Side-chain edits in a minibinder for a Collinsella nucleotidyltransferase

The target is a nucleotidyltransferase from Collinsella, with this sequence: MKKYENFASALANLEDAPNQDLNNDFVQSGLINKFNLQFELSWKLLKRLLEYEGATLAASGSPRAILKESYRFYDFIDEAAWLDMLRDRNTNVHIYDNKLAQDLIQRILNVYIPAFCQLRDGLTKRYGELLLAPDDQFV

The starting binder has 83 residues: SNRVFSDAEVAAVESEISPFTIKELKENKEDLMYQILFDLGYAEANGGLDNPDTIKEIKSLIEIYETYEKVIAEKEASGGDDQ

Modelled complex:
Amino acid sequence: MKKYENFASALANLEDAPNQDLNNDFVQSGLINKFNLQFELSWKLLKRLLEYEGATLAASGSPRAILKESYRFYDFIDEAAWLDMLRDRNTNVHIYDNKLAQDLIQRILNVYIPAFCQLRDGLTKRYGELLLAPDDQFV
Amino acid sequence: SNRVFSDAEVAAVESEISPFTIKELKENKEDLMYQILFDLGYAEANGGLDNPDTIKEIKSLIEIYETYEKVIAEKEASGGDDQ
């Protein structure tokens, strides 16, 4: 599944964040950009998997609707954390305040990266080798 | 020829979102707006505007957004949640 491979590859990169110089503002901007990419890959992956499961909102859902439906389908999704990610992804292009950027960095490190890892681990346990199959293998 | 969704696919979207309140519809529509802006910006910065699949995905989000607008307008015209 190409969407899963992209998600997993990006997450491996993002997981390296604690090893970076997080006091450097270029590194901070890079981390926020990597978070935005990771969230993007995550909710679109969930949308595709919900389509596979036959969920009613999967074909037509907004990001919010997809995340809420994912919470109903998967026990490894914390709805509050994922809706907070959506809010942060929508608004972080307008962050000019250094304190707001620092607050977002802390949420990324302490809440969002763990949630992305939980998603990877949960999907791997649930679907196994199907995540590596071509997209048209989901009959 | 510019549309991604058939009339049947639009009707399916309408059916799936019609149970939402006007407030919920507006929240989802706002999230779709941000998603469209994000996808366009990302595609522009990374050469994705030459990728037909990327353009098709962006167009589909716009058509879903328009469907939300239509359903909101219909609910507001029929008295909305003011009943």

All structures here are predicted, and every binding outcome is computed from them rather than measured.

The first variant carries Q35S, in the binder's second helix, and its predicted binding is greatly improved. Glutamine hydrogen-bonds to the target's E40, W43 and R89, and serine keeps all three partners while giving up contact with P63. A smaller polar group may simply fit this space with less strain. Q35S enters the parent sequence, the best design so far and the base for the next edit.

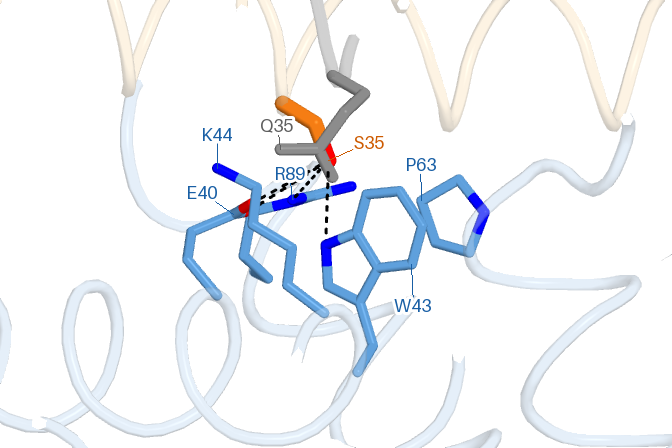
Q35S beside target E40, W43, K44, P63 and R89, with the old side chain gray, the new one orange and target residues blue. Here and below, any dashes link polar atoms that lie close in one sampled model; a bond that most other predictions lack is treated as absent in the text.

With D31R, a turn earlier on the same helix, computed binding shows a large decrease. Aspartate forms a salt bridge with target R64, hydrogen-bonds to N90 and lies against P63 and L86. The arginine variant cannot be placed reliably on the target, so its contacts are unknown. A long, positive side chain beside R64 would plausibly bring both repulsion and crowding.

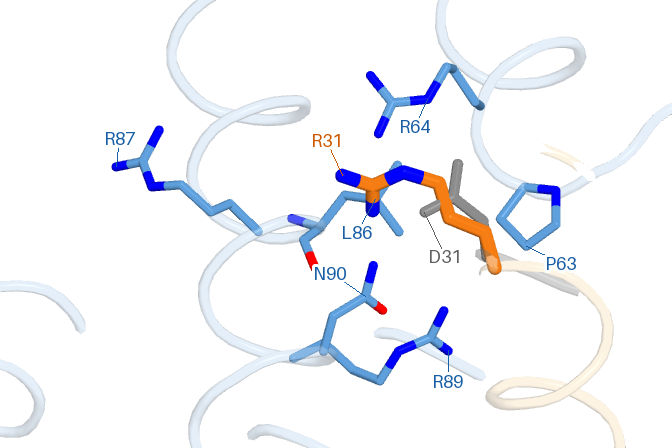
D31R overlaid on the parent's pose, near target P63, R64, L86, R89 and N90.

F20R, in the loop after the binder's first helix, is inconsequential for predicted binding. Phenylalanine rests on target L57, whereas arginine only grazes L57 and A65. The aromatic contact seems to contribute little, and the parent sequence keeps F20.

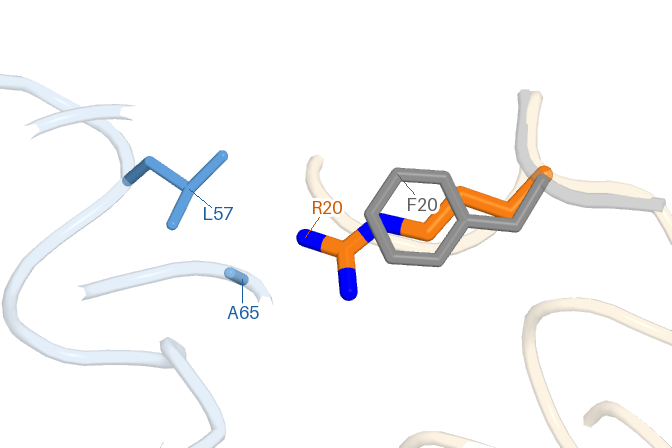
F20R with target L57 and A65.

I64Y, in the third helix, comes out with better modelled binding. Isoleucine touches only target S60. Tyrosine extends across K47, S60 and G61 and hydrogen-bonds to K47, while elsewhere binder E16 gains a hydrogen bond to target T56 and binder S35 loses its contacts with target W43. The ring probably suits the exposed backbone around a glycine, and its hydroxyl offers the lysine a polar partner. I64Y joins Q35S in the parent sequence.

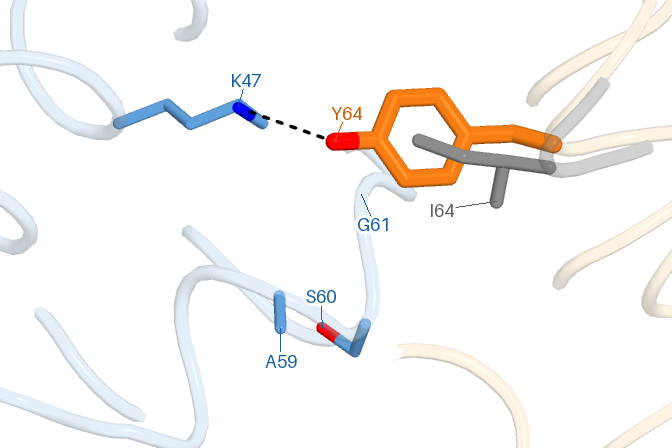
I64Y with target K47, A59, S60 and G61.

The I17V variant is expected to bind about as strongly as this parent sequence. Both side chains reach from the first helix to target S60, so the extra carbon of isoleucine appears dispensable. The edit is not kept.

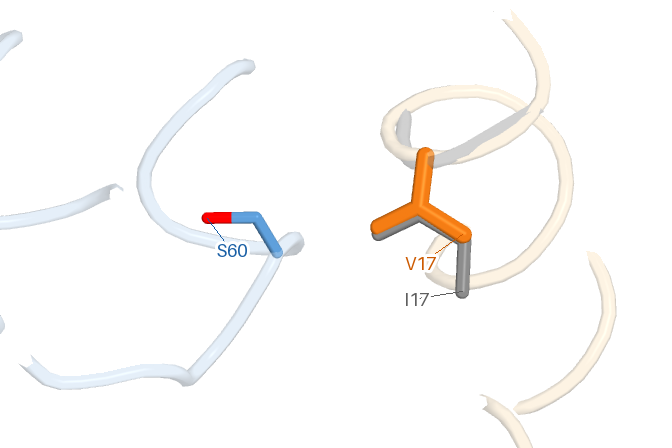
I17V next to target S60.

For N28T, early in the second helix, the predicted result is a large loss. Asparagine hydrogen-bonds to target S62 and the backbone of A65, and lies against R64. Threonine makes neither bond and only brushes S62 and R64, and binder E16 also loses hold of target T56. Although threonine is polar, its short, branched side chain probably cannot span the two partners as the amide does.

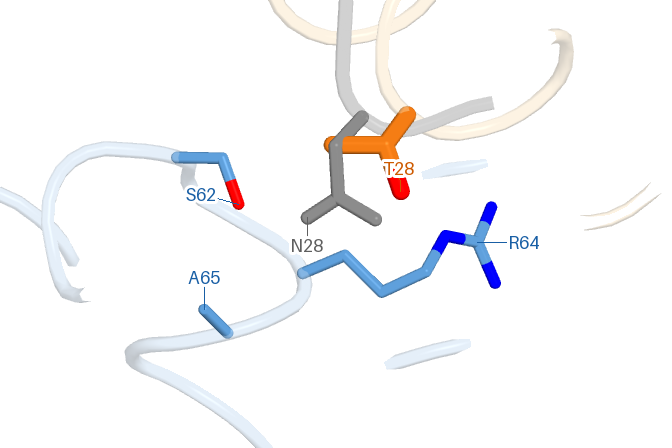
N28T with target S62, R64 and A65.

D31Q worsens predicted binding. Glutamine retains contact with target P63 and L86 and hydrogen-bonds to R89 and N90, but the salt bridge to R64 is gone. Binder N28 also loses its bond to the target's A65 backbone. Binder E27 picks up a salt bridge with R64, apparently without making up the difference, which suggests that the placement of the negative charge matters.

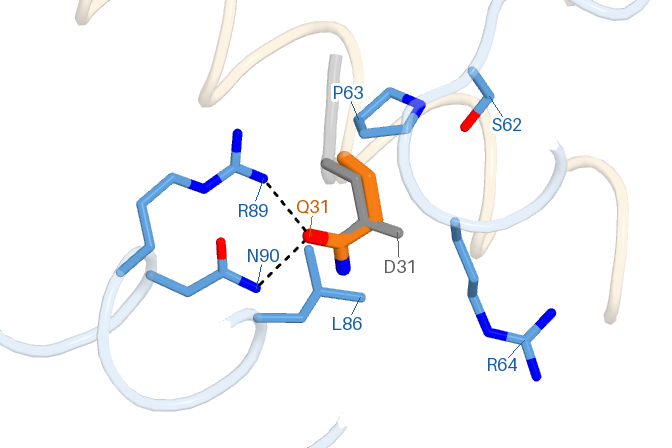
D31Q among target P63, R64, L86, R89 and N90.

With V13I, in the first helix, computed binding shows no real change. Valine and isoleucine both just skim target A59, so the added carbon finds nothing new to cover.

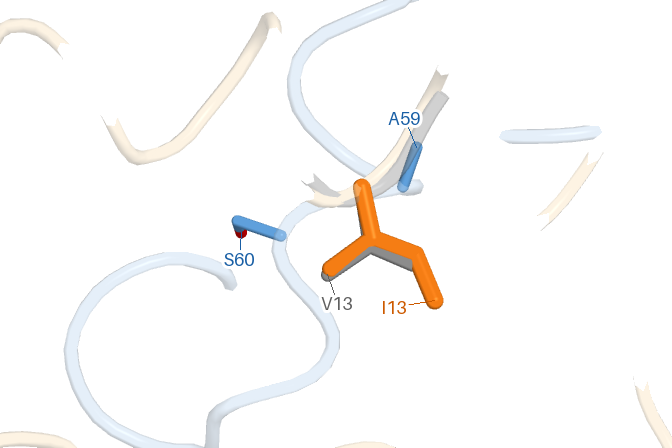
V13I near target A59 and S60.

Y34D, in the second helix, makes little difference to modelled binding. Tyrosine lies against target R89 and N90, while aspartate touches only N90. The ring seems unnecessary, and the new acid forms no salt bridge with R89: putting opposite charges near each other does not ensure that they pair.

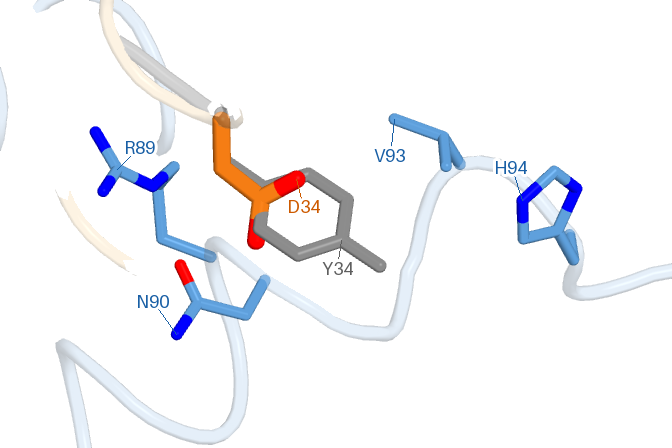
Y34D with target R89, N90, V93 and H94.

S35N comes out with poorer predicted binding. In the parent sequence, serine hydrogen-bonds to target E40 and R89. Asparagine keeps both bonds, adds one to W43 and presses against W43 and R89, while binder Y34 loses contact with R89. These contacts alone do not explain the decline, though it fits the earlier preference for serine over glutamine if space here is tight.

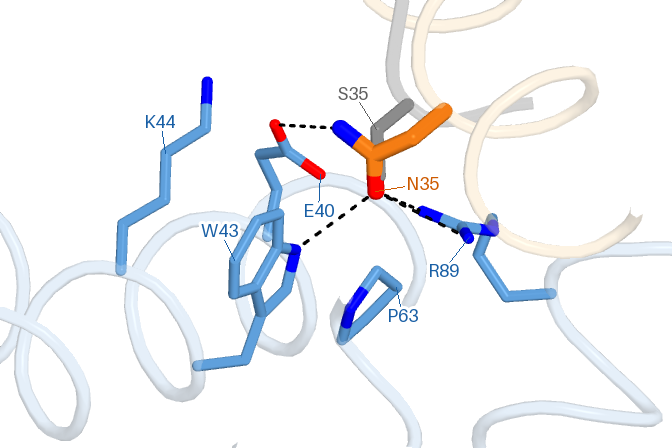
S35N with target E40, W43, K44, P63 and R89.

The F20M variant is predicted to bind about as well as the parent sequence. Phenylalanine now rests on target A65, and methionine makes only glancing contact there. As with arginine, loosening this loop contact appears to cost little.

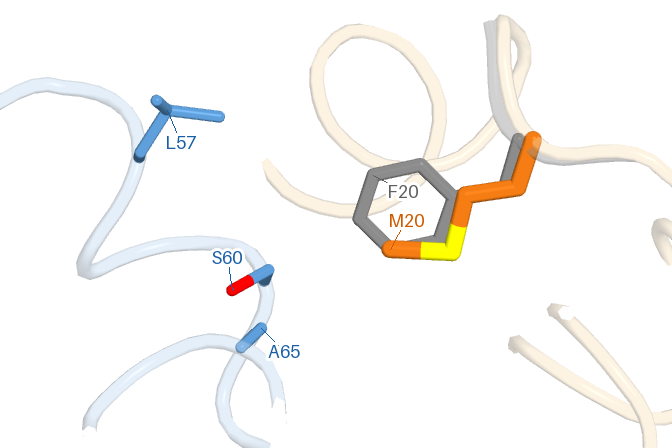
F20M near target L57, S60 and A65.

For E16Q, in the first helix, the computed result is parity with the parent sequence. Both side chains lie along target T56, L57 and S60, and glutamine trades the hydrogen bond to T56 for one to the backbone of L57. The negative charge seems unimportant here, where it has no salt-bridge partner.

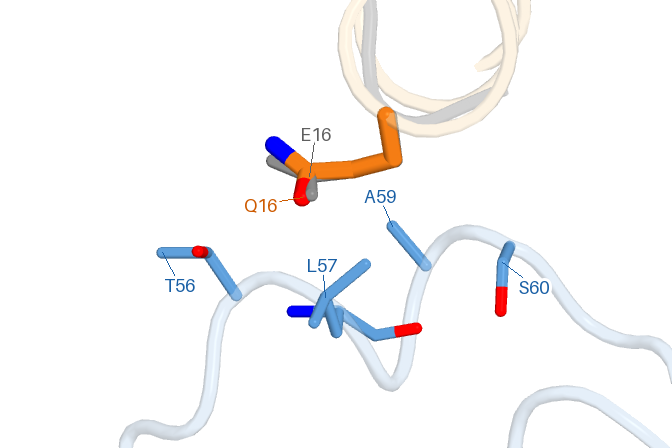
E16Q with target T56, L57, A59 and S60.

D31Y sharply worsens modelled binding. Tyrosine touches target P63, R64, L86 and N90, and the backbone hydrogen bond with R89 survives, but the salt bridge to R64 and the hydrogen bond to N90 disappear. Aromatic bulk seems a poor substitute for those polar links. Glutamine keeps the N90 bond, which may be why it suffers less.

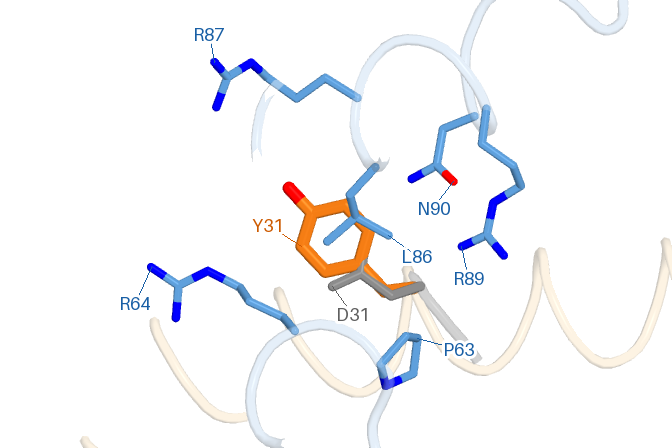
D31Y among target P63, R64, L86, R89 and N90.

With E27I, near the start of the second helix, predicted binding is essentially unchanged. Glutamate scarcely reaches target R64, whereas isoleucine settles against it, and binder F20 loses contact with target A65. E27 has no salt bridge in the parent sequence, which may explain why this acid is so much easier to replace than D31.

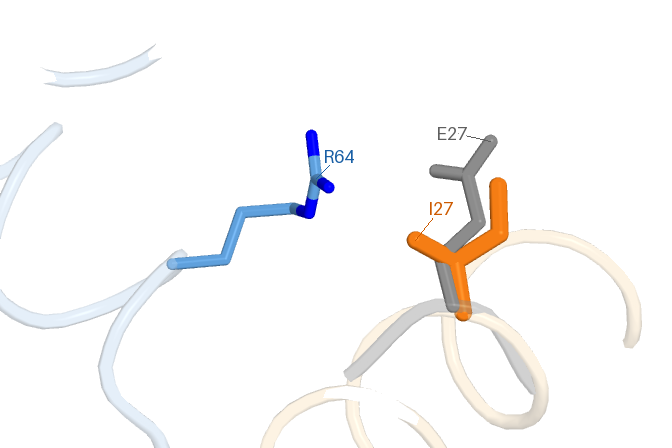
E27I beside target R64.

E27Q is likewise of little consequence for computed binding. Glutamine also makes fuller contact with target R64, while binder N28 loses its bond to the target's A65 backbone. Position 27 appears to accept acidic, neutral polar and hydrophobic side chains alike.

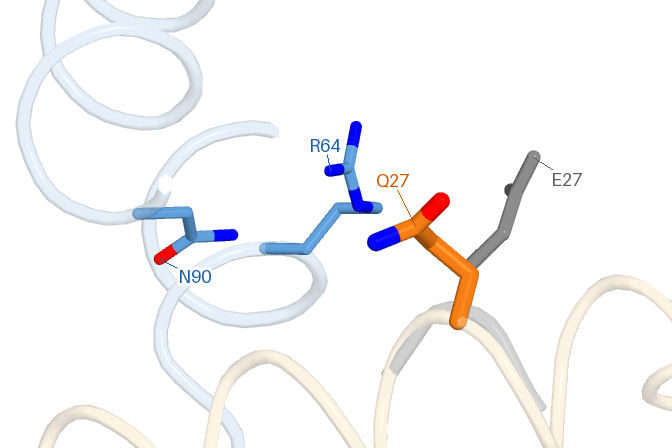
E27Q with target R64 and N90.

S35H comes out with far poorer predicted binding. Serine bonds to target E40 and R89, but the histidine variant has no dependable bound arrangement from which to read contacts. A rigid ring probably overfills a site where even asparagine and glutamine do worse than serine.

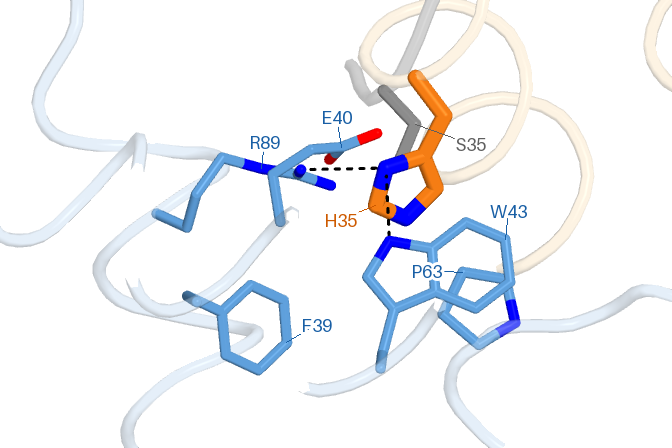
S35H with target F39, E40, W43, P63 and R89.

The Y64E variant is expected to bind much less strongly than the parent sequence. Glutamate forms a salt bridge with target K47 and still touches G61, but it gives up the packing of tyrosine against K47 and S60. Binder E16 also loses its contacts with target T56 and L57. Taken with the isoleucine result, this suggests that broad coverage of the patch matters more than pairing with the lysine's charge.

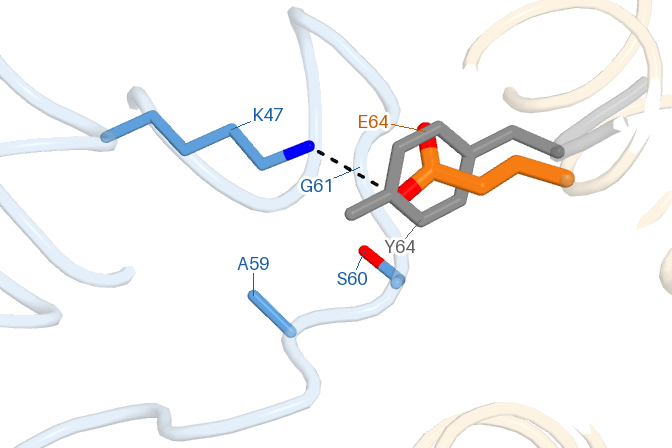
Y64E with target K47, A59, S60 and G61.

The best design overall carries Q35S and I64Y. Its interface is confidently modelled, and it is predicted to bind far better than the starting binder. Its sequence is: SNRVFSDAEVAAVESEISPFTIKELKENKEDLMYSILFDLGYAEANGGLDNPDTIKEIKSLIEYYETYEKVIAEKEASGGDDQ

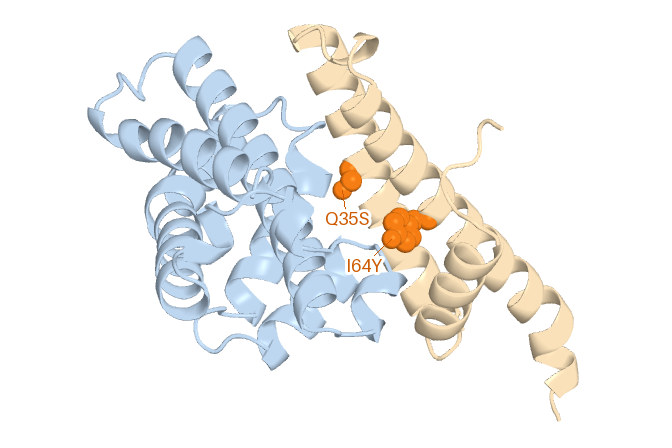
The final complex, with the target pale blue, the binder pale orange and the edited side chains S35 and Y64 as orange spheres.

The predictions favor a binder whose second helix brings closely fitted polar groups to the target. They prefer asparagine at 28, reaching target S62 and the A65 backbone; aspartate at 31, pairing with target R64 and bonding to N90; and a small serine at 35, bonding to target E40 and R89. On the third helix they favor tyrosine at 64, covering target K47, S60 and G61. Binder L32, F38, Y42, L61 and Y68 add packing, and binder D39 and E57 form salt bridges with target K44, but no variant tests their importance.

Binder positions 13, 16, 17, 20, 27 and 34 tolerate the edits tried, with no clear predicted gain. The predictions argue against threonine at 28, replacing the acid at 31 with a larger neutral or positive residue, enlarging the side chain at 35, and trading the ring at 64 for a salt bridge.